User: The target is DNA polymerase III subunit chi, from unclassified Gammaproteobacteria.

Target sequence: MTRVDFYVLPEGAAPMRFACDMAARILADQLNVHIHADSRADAVALDGMLWTFRDISFLPHALADDRTPDPAPIIIGWLGQAPTTDAVLINLSHELPDFAGGFRRVIEPVAASPEARAESRERYRQYRELGWELSSQQMDQDQGHANL

Starting binder: MSEEEFKKIIEKAEKYAKALVKALEKGEAGEVYLKFIKYAKKLAIARYSFKRKGEGIFEERYEKILKYRKKQRKLIKKNPELAEKLRKLYESQ

Here is the predicted structure of the unmutated complex.
Amino acid sequence: MTRVDFYVLPEGAAPMRFACDMAARILADQLNVHIHADSRADAVALDGMLWTFRDISFLPHALADDRTPDPAPIIIGWLGQAPTTDAVLINLSHELPDFAGGFRRVIEPVAASPEARAESRERYRQYRELGWELSSQQMDQDQGHANL
Amino acid sequence: MSEEEFKKIIEKAEKYAKALVKALEKGEAGEVYLKFIKYAKKLAIARYSFKRKGEGIFEERYEKILKYRKKQRKLIKKNPELAEKLRKLYESQ
């Protein structure tokens, strides 16, 4: 049974920055992460952000099309295919990827814009119709972090 | 991966970390920037793999590379025009 956790972000907070912070926290709990983006261009932007978002962060990550000698614990994808892993999915795309049901936990960051909130309400309804477990929390401006 | 492969990765990452500092001091970076990122990403994965096996090897060299990274970020922050060129270079690959 898939669980979806919605994180409603404050005005000015970026979903990509939230995803970076959340991925680092999930990895610290020794769990793998798959981050799903709308396009390769978005995935490359996130990849660059993961590289630079902390002063001295060498967070182990790779794009889904990278060849690496060992598997990376954080993978950034943008296509309809993702490895089935014991991982947390962070959805940064505008729609639910068709592989999401294979994950036990999905994280949905929601930007503060009226458009993003409307999209999120529609996805919430769709997940409920699938019978998935749902939660939602409002993040405040003092912290961009979620409890794990 | 083998310890020998990890050694080659960290040697390359250190080489390009140092070279990137020098290039940034001249207001240049081009290909050296992309090479550093390539090997720093490989370094992060290799280190993670070995640490999960209980093997924290080459940690002194890793800390040296982090010091070069701090210098790089300081130099980029001082030069916004260069920072924008590097961002565009990275995104165009």

Reply: Every structure and binding effect discussed here is computed, not measured.

User: Binder Tyr62, in helix 3, rests against the target's Phe58. What does Y62F do to binding?

Reply: It strengthens predicted binding and is carried forward. Phe62 keeps the same contact. Only the hydroxyl is gone, so a purely nonpolar ring probably suits this hydrophobic loop residue better.

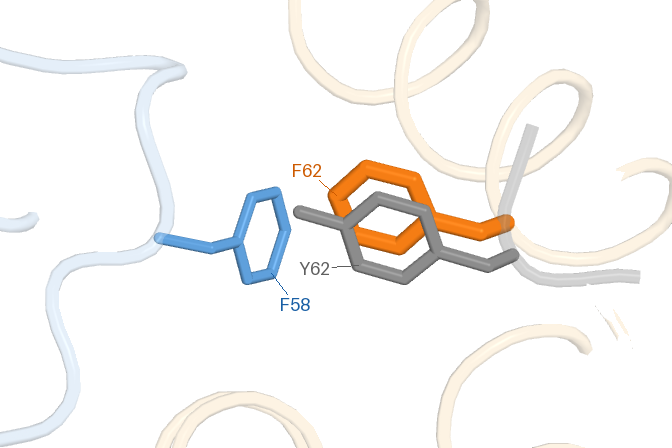
Y62F beside target Phe58, with the old side chain gray, the new one orange and target residues blue. In every panel, a dashed line is a polar contact in that particular model; the text goes by what most predictions agree on, which may be fewer bonds.

User: In binder helix 2, Ile37 touches target Trp51 and Ser49 hydrogen-bonds to target Asp70. Would I37A with S49H disrupt binding?

Reply: No, predicted binding improves, and both join the parent. Ala37 still touches Trp51, which binder Tyr33 and Tyr90 now reach too. His49 lies against target Asp70 and Pro71, hydrogen-bonding to the proline's backbone. Extra room around Trp51 or a better grip on the loop could be responsible; neither mutation is tested alone.

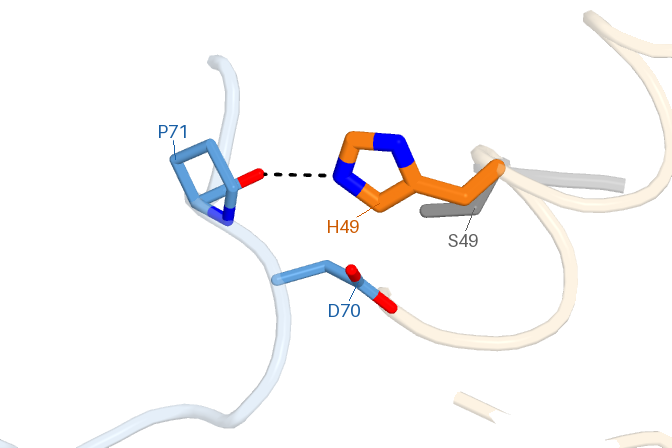
S49H with target Asp70 and Pro71.

User: Binder Lys41 forms a salt bridge with target Asp47 and touches His61, while binder Glu91, in helix 4, meets target Val44 and Ala45. Give me a call on K41I with E91D: keep, cut, or indifferent?

Reply: Cut; modelled binding worsens. Ile41 touches target Trp51 and His61 but cannot pair with Asp47, and the shorter Asp91 reaches only Val44. Losing the charge pair is a plausible cause, though either mutation may contribute.

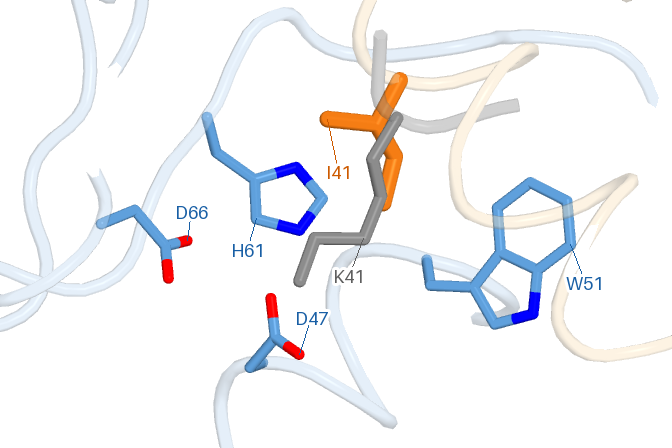
K41I with target Asp47, Trp51, His61 and Asp66.

User: Binder Ile45, in helix 2, nestles among target Pro60, Thr68 and Ala72. Is the I45W variant's binding stronger or weaker?

Reply: Much weaker, by prediction. Trp45 touches target Asp70 and Ala72, leaving Pro60 and Thr68. Binder Met1 also loses its hold on target Pro69 and Asp70, and binder His49 loses Asp70. The indole seems too bulky for this spot and unsettles its neighbors.

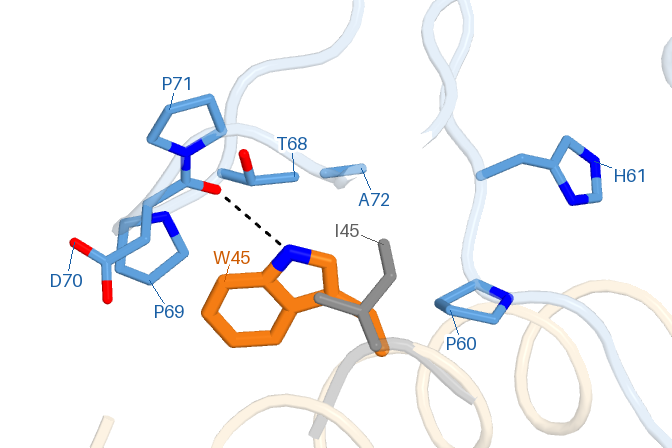
I45W with target Pro60, Thr68, Asp70 and Ala72.

User: Binder Arg73, in helix 3, has a salt bridge to target Asp55 and a hydrogen bond to Thr52's backbone. What does R73A do?

Reply: Nothing notable; computed binding holds steady, and the parent keeps arginine. Ala73 still touches Asp55 but loses both polar links. Binder Arg69 gains a hydrogen bond to Asp55's backbone while losing the one to target Trp51. Arg73's links appear dispensable, perhaps because water competes for them.

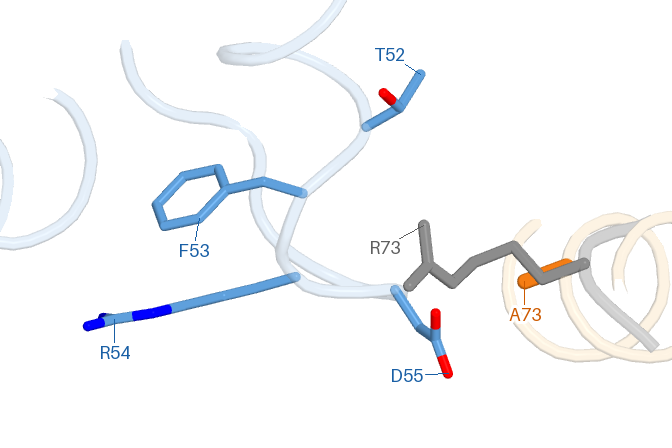
R73A with target Thr52 and Asp55.

User: Binder Met1 touches target Pro69 and hydrogen-bonds through its backbone to Asp70. Binder Arg69, in helix 3, lies against target Trp51 and Phe58 and hydrogen-bonds to the backbones of Trp51 and Arg54. Would M1V with R69M disrupt binding?

Reply: Yes, predicted binding suffers, so both are dropped. Val1 preserves Met1's contacts, but Met69 retains only Phe58, and binder Ile65 and Leu66 slip off that ring. This points toward the missing arginine without isolating it.

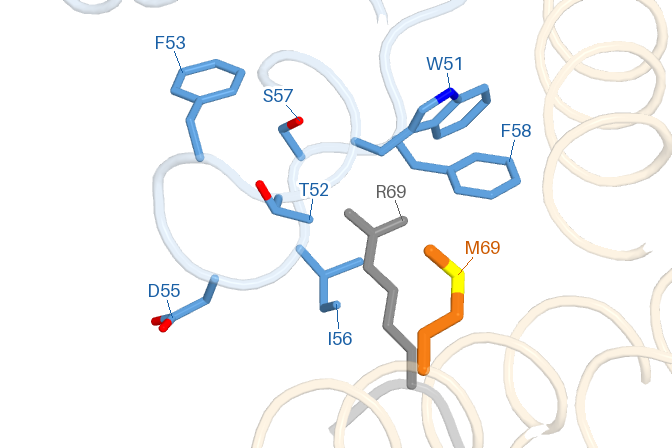
R69M with target Trp51 and Phe58.

User: Back to binder Glu91, beside target Val44 and Ala45. Keep, cut, or indifferent on E91W?

Reply: Cut; binding is predicted to weaken. Trp91 touches only Ala45 despite its size. Both aspartate and tryptophan here reach just part of the pair, so glutamate's length and flexibility may fit this target helix better.

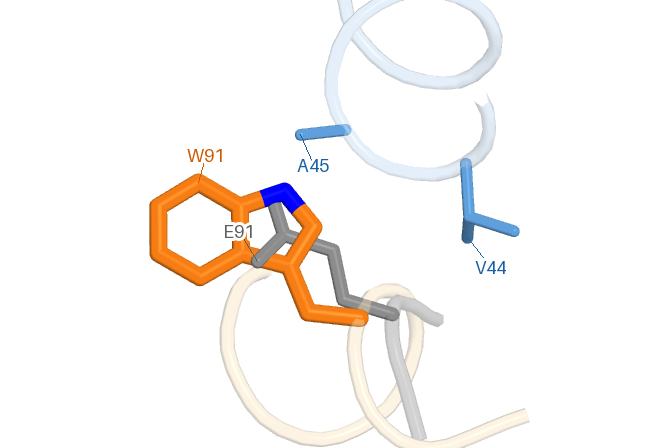
E91W with target Val44 and Ala45.

User: Binder Arg69 holds the target's backbone, Trp51 and Phe58. Binder Tyr90, in helix 4, hydrogen-bonds to target Asp47 and covers Gly48 and Trp51. Pick the word for R69L with Y90R: stronger or weaker?

Reply: Weaker, and by a large predicted margin. The parent stands. Leu69 keeps only Phe58 and Arg90 only Gly48, with no salt bridge to Asp47. Binder Tyr33, Phe36 and Ala37 all lose Trp51 as well. Stripping the contacts around that tryptophan likely matters, though the two mutations cannot be separated.

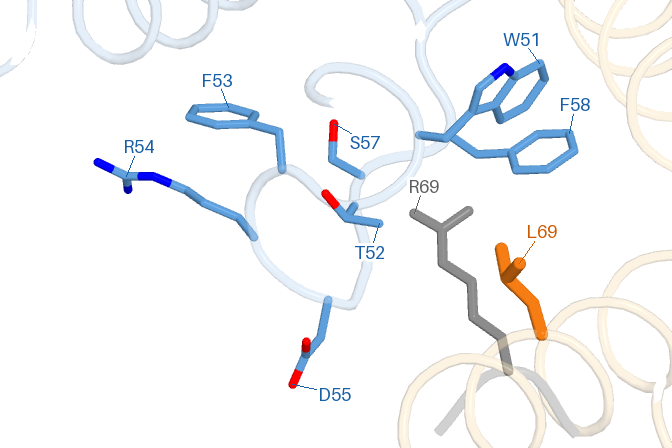
R69L with target Trp51, Arg54 and Phe58.

User: In binder helix 2, Ala37 touches target Trp51, and Ala44 sits against target Phe58 and Pro60. What do A37I and A44L do together?

Reply: They weaken modelled binding and are discarded. Ile37 still meets Trp51 and Leu44 adds target Leu59, but binder Tyr33 and Phe36 lose Trp51, and binder Lys41 loses target His61. One or both larger side chains may prop the helix away from the surface.

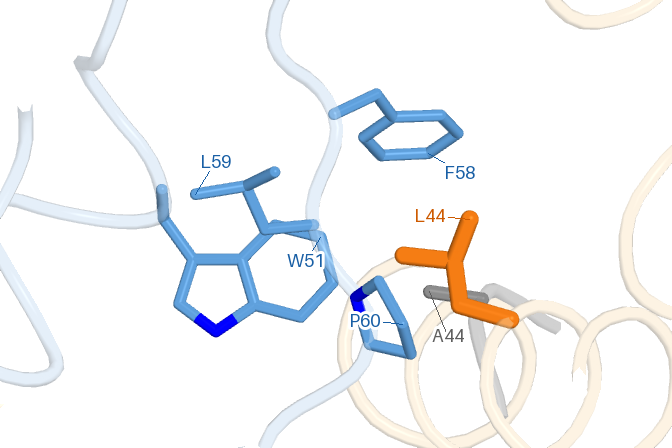
A44L with target Phe58, Leu59 and Pro60.

User: Binder Lys70, in helix 3, only grazes target Ile56. Would K70Y disrupt binding?

Reply: No, binding looks undisturbed in the prediction, and lysine stays. Tyr70 makes fuller contact with Ile56, but covering that residue apparently adds little.

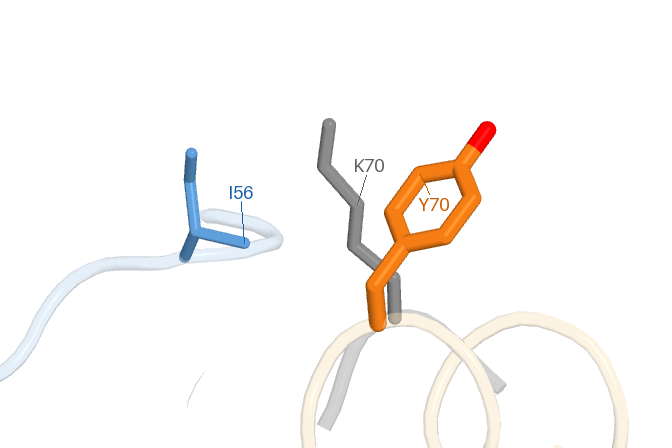
K70Y with target Ile56.

User: Binder Ala40, in helix 2, touches target Trp51 and Phe58. What is your call on A40G?

Reply: Keep; predicted binding improves, making this the new parent. Gly40 hardly reaches either ring, while binder Arg69 gains contact with target Asp55 and a hydrogen bond to its backbone. Glycine usually costs helix stability, but removing the methyl may let the surrounding residues settle better. The contacts alone do not clearly explain the gain.

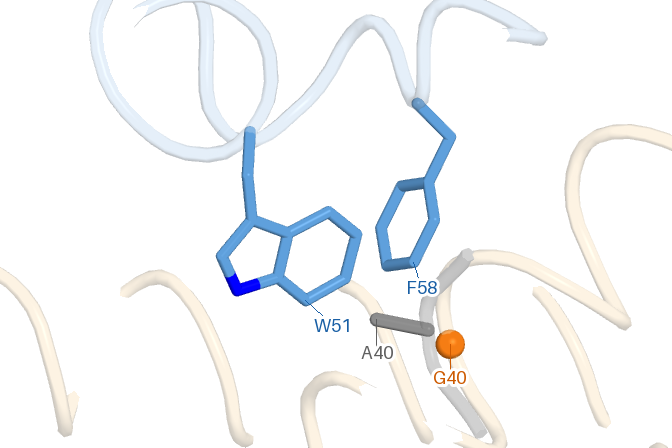
A40G with target Trp51 and Phe58.

User: Binder Arg69 now hydrogen-bonds to the backbones of target Trp51 and Asp55, and touches both along with Phe58. Stronger or weaker with R69H?

Reply: Weaker, as computed, so arginine remains. His69 keeps contact with Trp51 and Phe58 but loses Asp55 and the hydrogen bonds. Methionine and leucine also lack those bonds, and this single mutation suggests that arginine's reach to the backbone carbonyls matters.

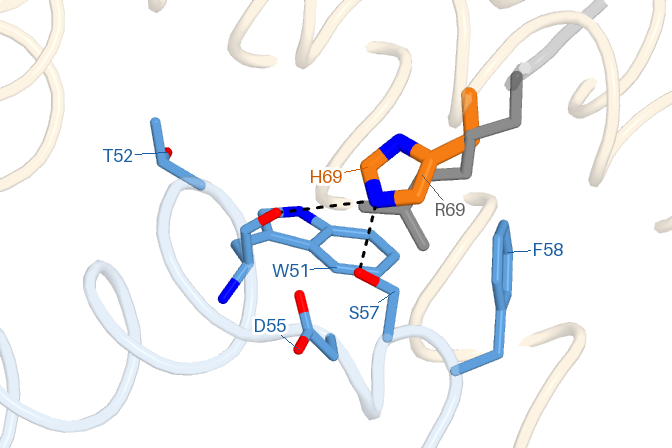
R69H with target Trp51, Asp55 and Phe58.

User: Binder Leu66, in helix 3, leans on target Ile56 and Phe58. What does L66R do to binding?

Reply: Predicted binding is essentially unchanged, and the parent keeps leucine. Arg66 still touches Phe58 and trades nonpolar contact with Ile56 for a hydrogen bond to its backbone, seemingly an even exchange.

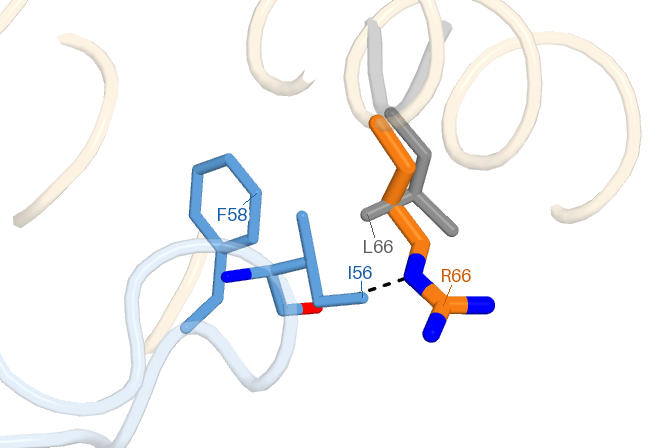
L66R with target Ile56 and Phe58.

User: Binder Ile45 currently contacts target Pro60 and Ala72. Would I45F disrupt binding?

Reply: Yes, severely in the model, so it is rejected. Phe45 leaves Pro60 and lies against target Asp70, Pro71 and Ala72. As with tryptophan, binder Met1 loses that loop and binder His49 loses Asp70. The site appears too tight for a large aromatic ring.

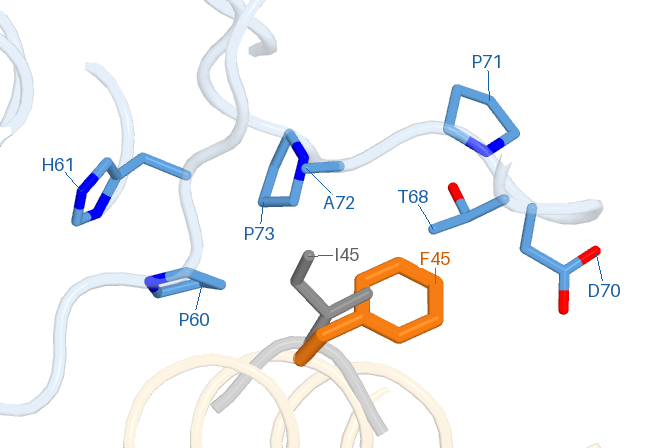
I45F with target Pro60, Asp70, Pro71 and Ala72.

User: Binder Leu43, in helix 2, just brushes target Phe58. Keep, cut, or indifferent on L43I?

Reply: Cut; predicted binding falls sharply. Ile43 makes firmer contact with Phe58, yet binder Arg69 loses target Asp55 and binder Met1 loses target Pro69. Branching close to the backbone may disturb the binder's helix packing, but these contacts do not account well for so large a drop.

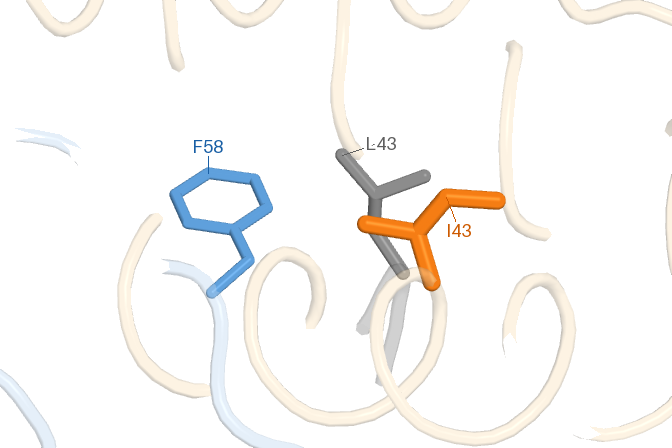
L43I with target Phe58.

User: Which design comes out best overall?

Reply: The parent carrying Y62F, I37A, S49H and A40G. Its predicted binding is far better than the starting design's, and its interface is modelled with confidence.

Final binder: MSEEEFKKIIEKAEKYAKALVKALEKGEAGEVYLKFAKYGKKLAIARYHFKRKGEGIFEERFEKILKYRKKQRKLIKKNPELAEKLRKLYESQ

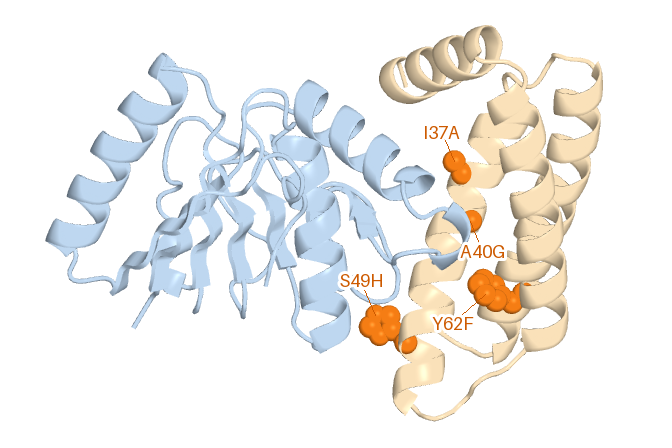
The final complex, with the target pale blue, the binder pale orange and side chains that differ from the start as orange spheres.

User: What does this target want from a binder?

Reply: The predictions favor a close fit around target Trp51, Phe58 and Pro60. On the binder, that means glycine at 40, probably alanines at 37 and 44, and nonpolar rings at 36 and 62. Compact Ile45 suits target Pro60 and Ala72, with binder Tyr48 also covering Pro60, while binder Met1 and His49 hold the target loop from Pro69 to Pro71.

Among polar contacts, they favor binder Arg69 reaching the target backbone. Binder Lys41 and Tyr90 at target Asp47 also look worth keeping, though each is changed only alongside another mutation. Glutamate is preferred at binder position 91, while 66, 70 and 73 tolerate the substitutions tried.

The predictions argue against large aromatics at binder position 45, isoleucine at 43, tryptophan at 91, enlarging 37 and 44 together, and replacing Arg69. On this surface, a bigger side chain or an added contact often brings no predicted gain.